# Side-chain substitutions in a minibinder against a GFA family protein

The target was a GFA family protein from Alphaproteobacteria.

Target sequence: MSDPIYQGGCLCGQVRWRAGGEPANVRFCHCRLCQRAVGGPFFARAIFLESIFEWSGEVTRWATSPRVDRLSCARCGTPLFAEPKDAPARLGVSLATFDDRNAVQPTAHIWVSEKVAWLALDDGLPRHAQGFAPTSHPTEAPDPC

The binder was a helical miniprotein of 63 residues.

Starting sequence: NEYDEIVRLSEQGNMEAFLKLTLIAKERKKKGDPRARRSRRDLKRIYRVLLKTQPEARRELFQ

Backbone model:
């Protein structure tokens, strides 16, 4: 069985990325940090191991928490990646930046306790109030993503 | 050696060893270590198996 290759980039094209394997998971995160970081009601993202992921182009890097950096295109501002500092060495890639918008399917919602009320969910996917249990931050800061 | 033991444990599904392996691969790549290519290859091989055999561990660790 061959590994799929996924690829994408920012709106202006100067940041490009590719992944040489399957994501570990694909989820909607409804936490408030994610909402603000992407400018939407949730962050839809695929988690890839860093070792199978590459990108080029200039990004701005901003720490939304002590444990997570957010990377955006330095030219157009497209939010692209969330990069946790803890193990496993991984990053989350915005589904909005995939060249094929339908290449992956989300399998769950996390942090629905922070979901905006004006968006109705009807996809039948599992909904978790916070992160998965047990999570590394069940009682700490609201930035598990 | 210690690296070989970490790989062996990871192949057996030991998630603590797998987490260490991801950090080793990241650090070797960052430093330009000539062993980075082997670490990346080992990690990719093991990860592919984990995705097929341990979905629950994958879900909790990657959140």
């Amino acid at each position: 069985m061959s590994d799929p290759i996924y690829q994408g980039g920012c709106l202006c094209g100067q940041v490009r990325w590719r992944a040489g394997g399957e994501p570990a998971n694909v989820r909607f995160c409804h936490c408030r940090l994610c909402q603000r970081a992407v400018g939407g009601p949730f962050f839809a993202r695929a988690i890839f191991l860093e070792s199978i992921f590459e990108w080029s182009g200039e990004v701005t890097r901003w720490a939304t928490s002590p444990r997570v950096d957010r990377l955006s295109c330095a030219r157009c501002g497209t939010p692209l990646f969330a990069e946790p500092k803890d193990a496993p060495a991984r990053l989350g890639v915005s589904l909005a930046t995939f060249d094929d918008r339908n290449a992956v399917q989300p399998t769950a919602h996390i942090w629905v306790s922070e979901k905006v009320a004006w968006l109705a969910l009807d996809d039948g996917l599992p909904r978790h109030a916070q992160g998965f249990a047990p999570t590394s931050h069940p009682t700490e800061a609201p930035d598990p993503c | 050696n210690e690296y070989d033991e970490i790989v062996r444990l990871s192949e057996q599904g030991n998630m603590e060893a797998f987490l260490k392996l991801t950090l080793i691969a990241k650090e070797r790549k960052k430093k330009g270590d000539p062993r980075a290519r082997r670490s990346r290859r080992d990690l990719k091989r093991i990860y592919r198996v984990l995705l097929k055999t341990q979905p629950e561990a994958r879900r909790e660790l990657f959140q």

The site on the target included strand residues Ala24, Asn25, Ile47, Leu49 and Arg90. Around them lay a helical stretch from Glu50 to Ile52, a loop from Lys85 to Ala89, and another loop carrying Phe132.

All structures and binding effects were computed, not measured. Each variant was made from the current lead, the best design up to that point, and compared with it.

## The target's strands and the surface around Ala24

The F62L change seemed to hurt predicted binding. In the starting design, Phe62 on binder helix 4 lay against target Ala24, Leu49 and Pro88. The leucine variant could not be placed reliably, so its contacts were unknown. A shorter, branched side chain may have been unable to span this nonpolar patch.

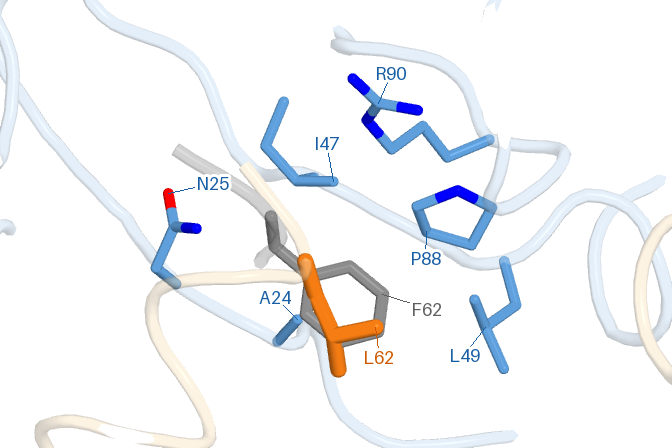
F62L near target Ala24, Leu49 and Pro88, with the old side chain in gray, the new one in orange and target residues in blue. Here and below, any dashes link polar atoms that lie close in one sampled model; the text follows the consensus of the predictions, so the two can differ.

Following L51M, the modelled complex showed essentially unchanged binding. Leu51 on binder helix 3 only grazed target Glu22, Pro23 and Ala24. Methionine settled against Ala24, and the backbone of binder Phe62 gained a hydrogen bond to target Asn25. These additions brought no clear advantage, and the starting design remained the current lead.

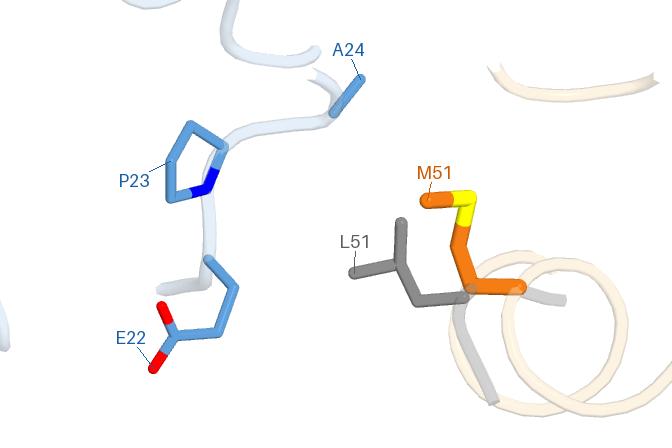
L51M beside target Glu22, Pro23 and Ala24.

## The target's Pro88 loop and the helix at Ser51

What L23M did was boost predicted binding. Leu23 on binder helix 2 touched target Ala87, whereas methionine reached Ala89 as well. Its longer, flexible chain probably fitted better over the small methyl groups of this loop. The backbone bond from binder Phe62 to target Asn25 also appeared, although it had accompanied L51M without benefit. This variant became the current lead.

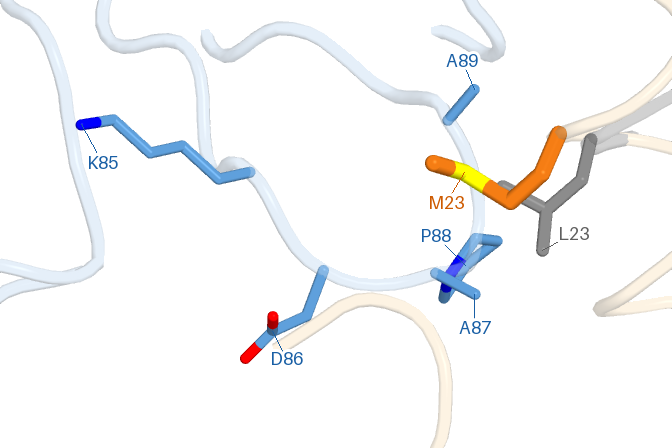
L23M beside the target loop from Lys85 to Ala89.

The R40M variant was predicted to bind less avidly than the current lead. Arg40 on binder helix 3 rested on target Ser51, hydrogen-bonded to its backbone and formed a salt bridge with target Glu54. Methionine kept only the packing against Ser51, which suggested that this polar edge favored arginine's charged, hydrogen-bonding tip. Arginine was retained.

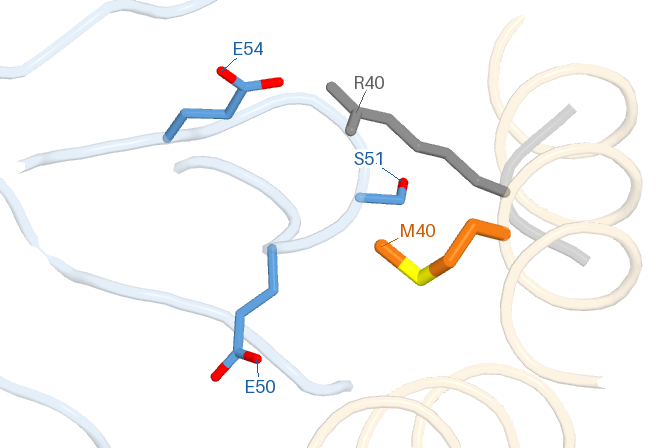
R40M near target Glu50, Ser51 and Glu54.

The T22M change seemed to hurt badly in the prediction and was dropped. Thr22 on binder helix 2 sat against target Pro88 and Ala89 and hydrogen-bonded to the Ala89 backbone. With methionine, no dependable binding arrangement emerged. The substitution both removed a hydroxyl and added length, and this variant alone could not separate those effects.

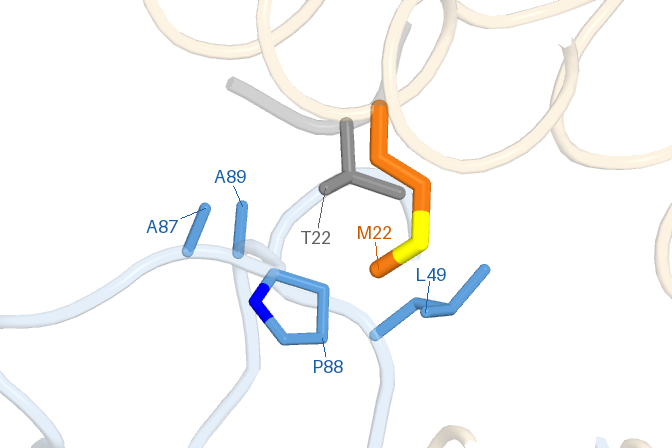
T22M near target Leu49, Ala87, Pro88 and Ala89.

Following L19G, the modelled complex showed greatly improved binding. Leu19 on binder helix 2 had leaned on target Ala87 and Pro88, which glycine scarcely reached. Elsewhere, binder Phe18 met target Leu49, binder Leu61 met target Pro88, and the salt bridge to target Glu50 passed from binder Lys26 to Lys29. Binder Leu43 lost its packing against target Ser51, and binder Arg58 lost a hydrogen bond to the target's Ala24 backbone.

Glycine usually costs a helix some stability, but removing the leucine may have let the whole binder settle more favorably against the loop. The current lead now carried L23M and L19G.

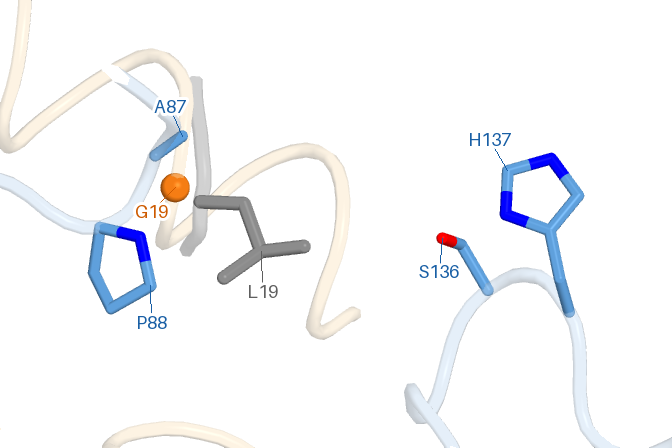
L19G near target Ala87, Pro88, Ser136 and His137.

What T22F did was sharply reduce predicted binding. In the current lead, binder Thr22 fitted against target Leu49, Pro88 and Ala89, still bonded to the Ala89 backbone. The phenylalanine variant had no trustworthy placement and was set aside. Its ring could not supply that hydrogen bond and may also have crowded the loop.

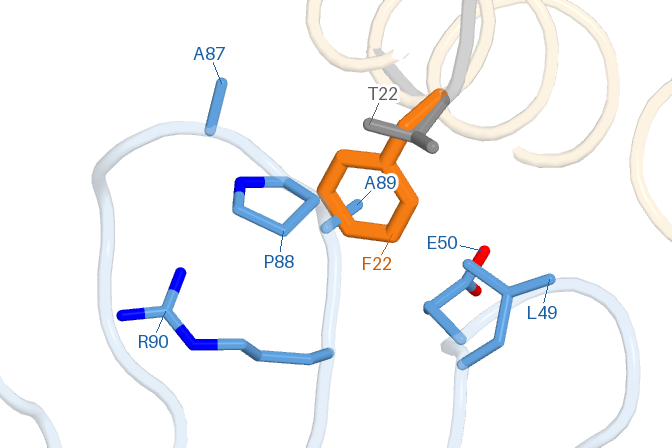
T22F, laid onto the earlier design's pose, near target Leu49, Pro88, Ala89 and Arg90.

## Target Leu49, Pro88 and their neighbors

The L43F variant was expected to bind far less avidly than the current lead. Leu43 on binder helix 3 lightly brushed target Leu49 and Ser51, and phenylalanine made fuller contact with both. The backbone of binder Gln63 also gained a hydrogen bond to target Arg45. However, binder Lys29 lost its salt bridge with target Glu50, and binder Phe62 came away from target Ile47 and Arg90. The larger ring plausibly shifted the binder, gaining local contact at the expense of the wider interface. Leucine stayed.

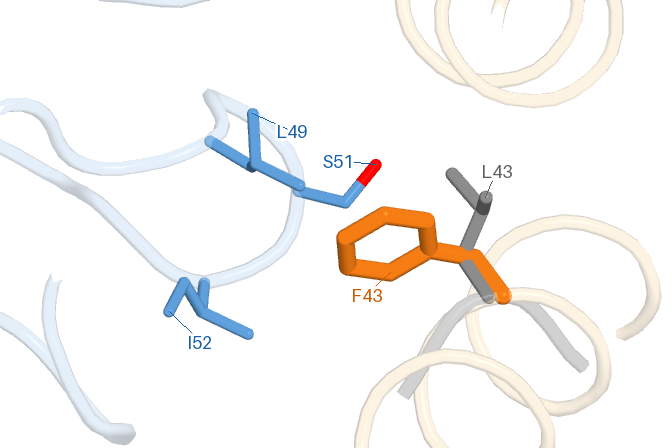
L43F beside target Leu49, Ser51 and Ile52.

The L61P change seemed to hurt computed binding and was not kept. Both leucine and proline at this position on binder helix 4 touched target Pro88, but the salt bridge between binder Arg48 and target Asp3 disappeared. Proline lacks the amide hydrogen used in helical hydrogen bonds, so a distorted helix was a possible cause.

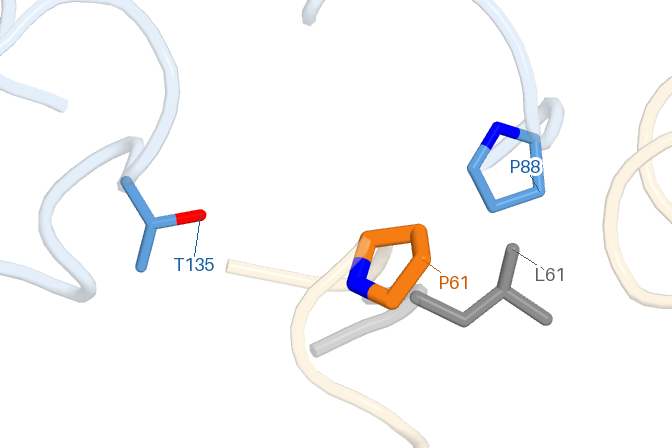
L61P near target Pro88 and Thr135.

Following F62M, the complex showed about the same predicted binding. Binder Phe62 had covered target Ala24, Ile47, Leu49, Pro88 and Arg90, with its backbone bonded to Asn25. Methionine instead lay against target Asn25 and Phe132, with its backbone bonded to Arg27, while binder Arg58 regained its bond to the target's Ala24 backbone. The flexible chain apparently found compensating contacts, something leucine had shown no sign of doing in the starting design. The current lead kept phenylalanine.

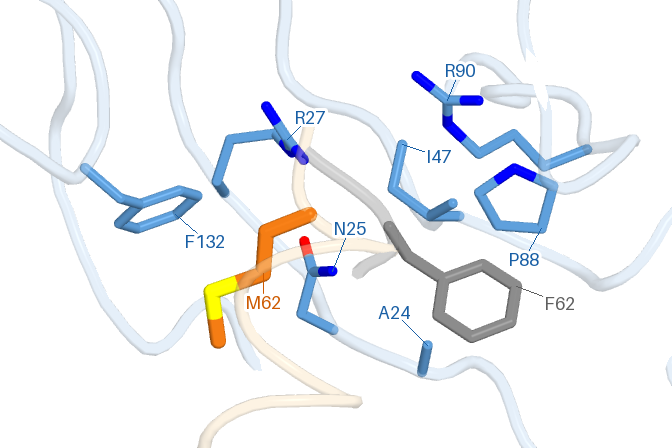
F62M among target Ala24, Asn25, Arg27, Ile47, Pro88, Arg90 and Phe132.

## The target backbone at Ala89

What T22V did, in the prediction, was reduce binding severely. Valine closely matches threonine in size and branching, but has a methyl in place of the hydroxyl through which binder Thr22 bonded to the target's Ala89 backbone. No reliable complex was obtained, and threonine stayed. Because the shape changed so little, this comparison pointed most directly to the hydrogen bond.

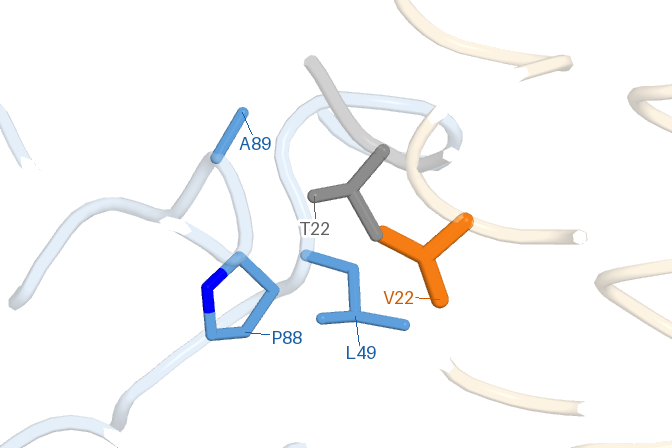
T22V beside target Leu49, Pro88 and Ala89.

The T22I variant was predicted to bind much less avidly than the current lead and was discarded. Its position on the target remained uncertain. Isoleucine preserved the branching of binder Thr22 and offered more nonpolar surface for target Leu49 and Pro88, but this apparently could not replace the hydroxyl.

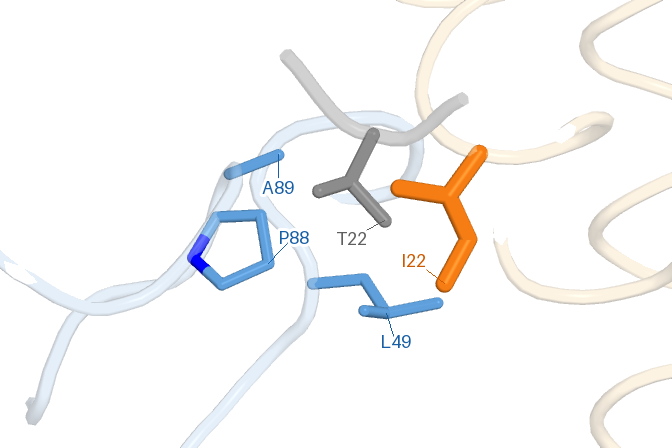
T22I beside target Leu49, Pro88 and Ala89.

The T22L change seemed to do great harm to modelled binding, again leaving no convincing bound structure. Leucine moves the branch farther from the backbone, yet its side chain likewise had no hydrogen bond to offer target Ala89. Every replacement tried for binder Thr22 shared that deficiency, whatever its size, and threonine was retained.

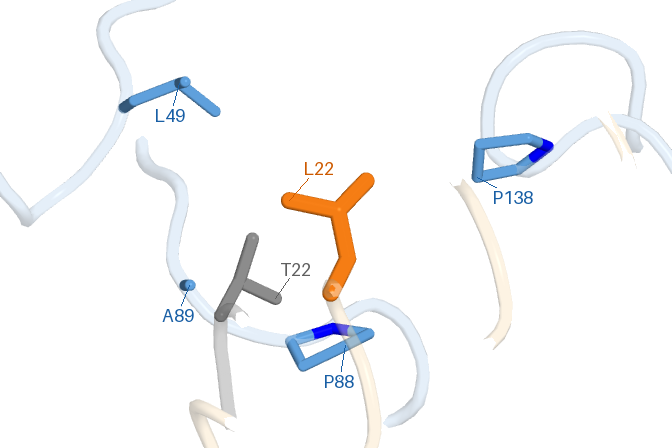
T22L near target Leu49, Pro88, Ala89 and Pro138.

## The contact faces of binder helices 3 and 4

Following R58V, the modelled complex showed improved binding. Arg58 on binder helix 4 had rested against target Ala24, with its backbone bonded to Asn25. Valine kept only the Ala24 contact, and neighboring binder Arg59 gained packing against target Asn25. Meanwhile, binder Phe18 left target Leu49, and binder Phe62 lost its backbone bond to target Asn25.

A compact nonpolar group may have suited the alanine better than a long charged one, although the mixed contact changes did not fully explain the gain. R58V joined L23M and L19G in the current lead.

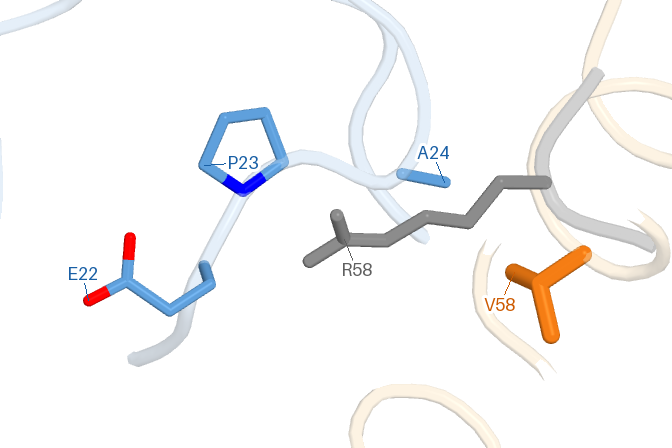
R58V beside target Glu22, Pro23 and Ala24.

What K44R did was leave predicted binding about where it was. Lys44 on binder helix 3 lay against target Ile52. Arginine kept this contact and added hydrogen bonds to the side chain and backbone of target Ser51, while binder Met23 reached target Asp86. Binder Arg40, however, lost its own bond to the Ser51 backbone, so the arginines may simply have traded a partner. Lysine stayed.

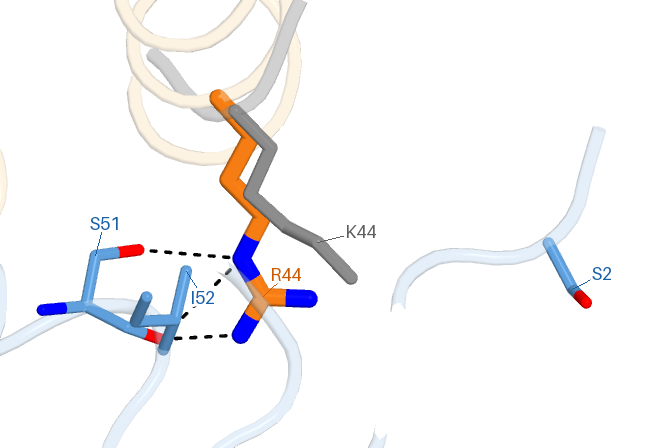
K44R near target Ser2, Ser51 and Ile52.

The E60R variant was expected to bind about as well as the current lead and was not adopted. Glu60 on binder helix 4 only skimmed target Ala133, and arginine made similarly faint contact with target Phe132. Tolerance of a reversed charge suggested that this position contributed little to the interface.

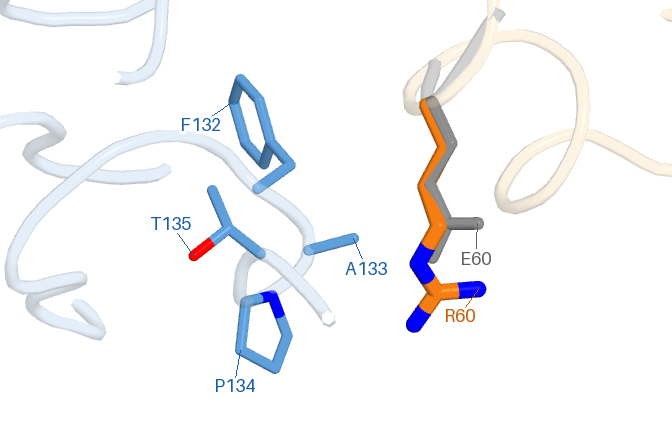
E60R near target Phe132, Ala133, Pro134 and Thr135.

The R59Q change seemed to do little to computed binding. Binder Arg59 contacted target Asn25 and Phe132, and its backbone bonded to Asn25. Glutamine kept only the packing against Asn25. Binder Phe62 recovered its backbone bond to that residue, while binder Leu43 and Tyr47 lost packing against target Leu49 and Ala24, respectively. The positive charge appeared dispensable, but the current lead stayed as it was.

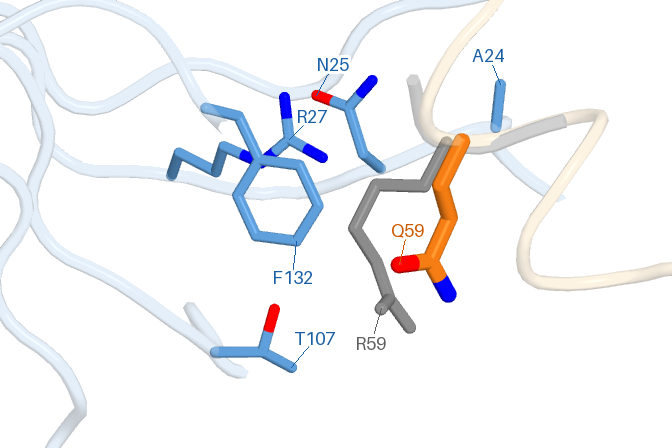
R59Q near target Ala24, Asn25, Arg27 and Phe132.

Following E60Q, the complex showed essentially unchanged predicted binding. The slight touch of binder Glu60 on target Ala133 gave way to no persistent contact, and binder Met23 picked up target Asp86. Negative, positive and neutral side chains had thus fared alike at this peripheral position, and glutamate was kept.

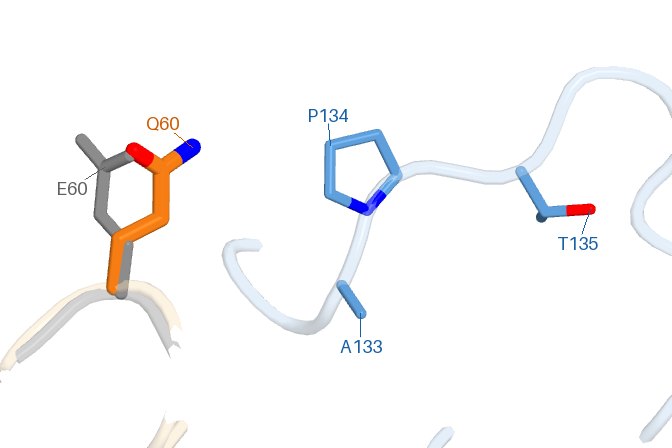
E60Q near target Ala133, Pro134 and Thr135.

What L43R did was greatly reduce predicted binding. In the current lead, binder Leu43 rested against target Leu49, whereas the arginine variant could not be positioned with confidence and was dropped. A charge beside that nonpolar residue was probably costly. Since phenylalanine had also fared poorly, limited room was an explanation that fitted both substitutions.

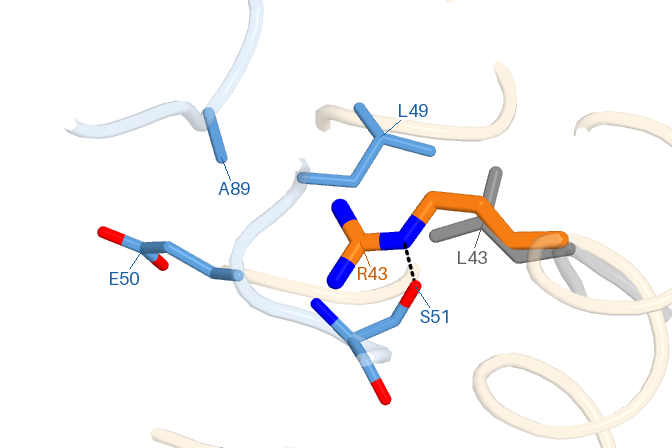
L43R near target Leu49, Glu50, Ser51 and Ala89.

## The interface as a whole

The best design combined L19G, L23M and R58V, and was predicted to bind far better than the starting design.

Final sequence: NEYDEIVRLSEQGNMEAFGKLTMIAKERKKKGDPRARRSRRDLKRIYRVLLKTQPEAVRELFQ

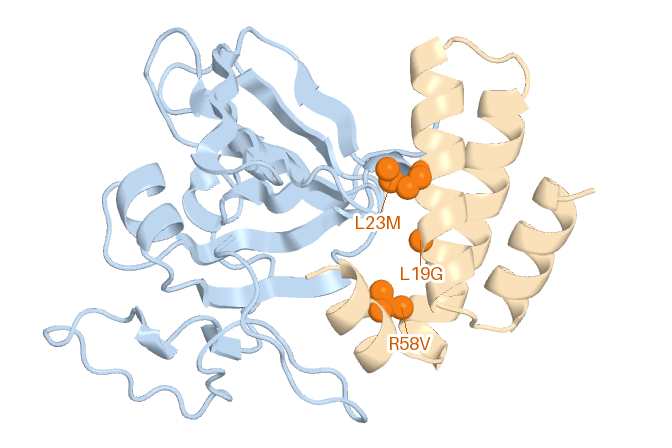
The final complex, with the target in pale blue, the binder in pale orange and the side chains that differ from the start as orange spheres.

Against the target's Ala87 to Ala89 loop, the predictions favored threonine at binder position 22, most likely for its hydrogen bond to the Ala89 backbone. Beside it, they preferred glycine to leucine at position 19 and the longer reach of methionine at 23.

Over the nonpolar surface formed by target Ala24, Leu49 and Pro88, they favored hydrophobic side chains of suitable size: binder Leu43, Val58, Leu61 and Phe62, with methionine a comparable option at 62. Binder Tyr47 also covered this surface and bonded to the backbone of target Glu22 and Ala24, although no substitution tested its importance.

At the polar edge, the predictions favored binder Arg40 near target Ser51. Binder Lys26 and Lys29, both untested, paired with target Glu83 and Glu50, respectively. Binder positions 44, 51, 59 and 60 tolerated the substitutions tried. The binder changes to avoid, by these predictions, were a nonpolar residue at 22, a bulkier or charged one at 43, loss of the polar tip at 40, proline at 61 and leucine at 62.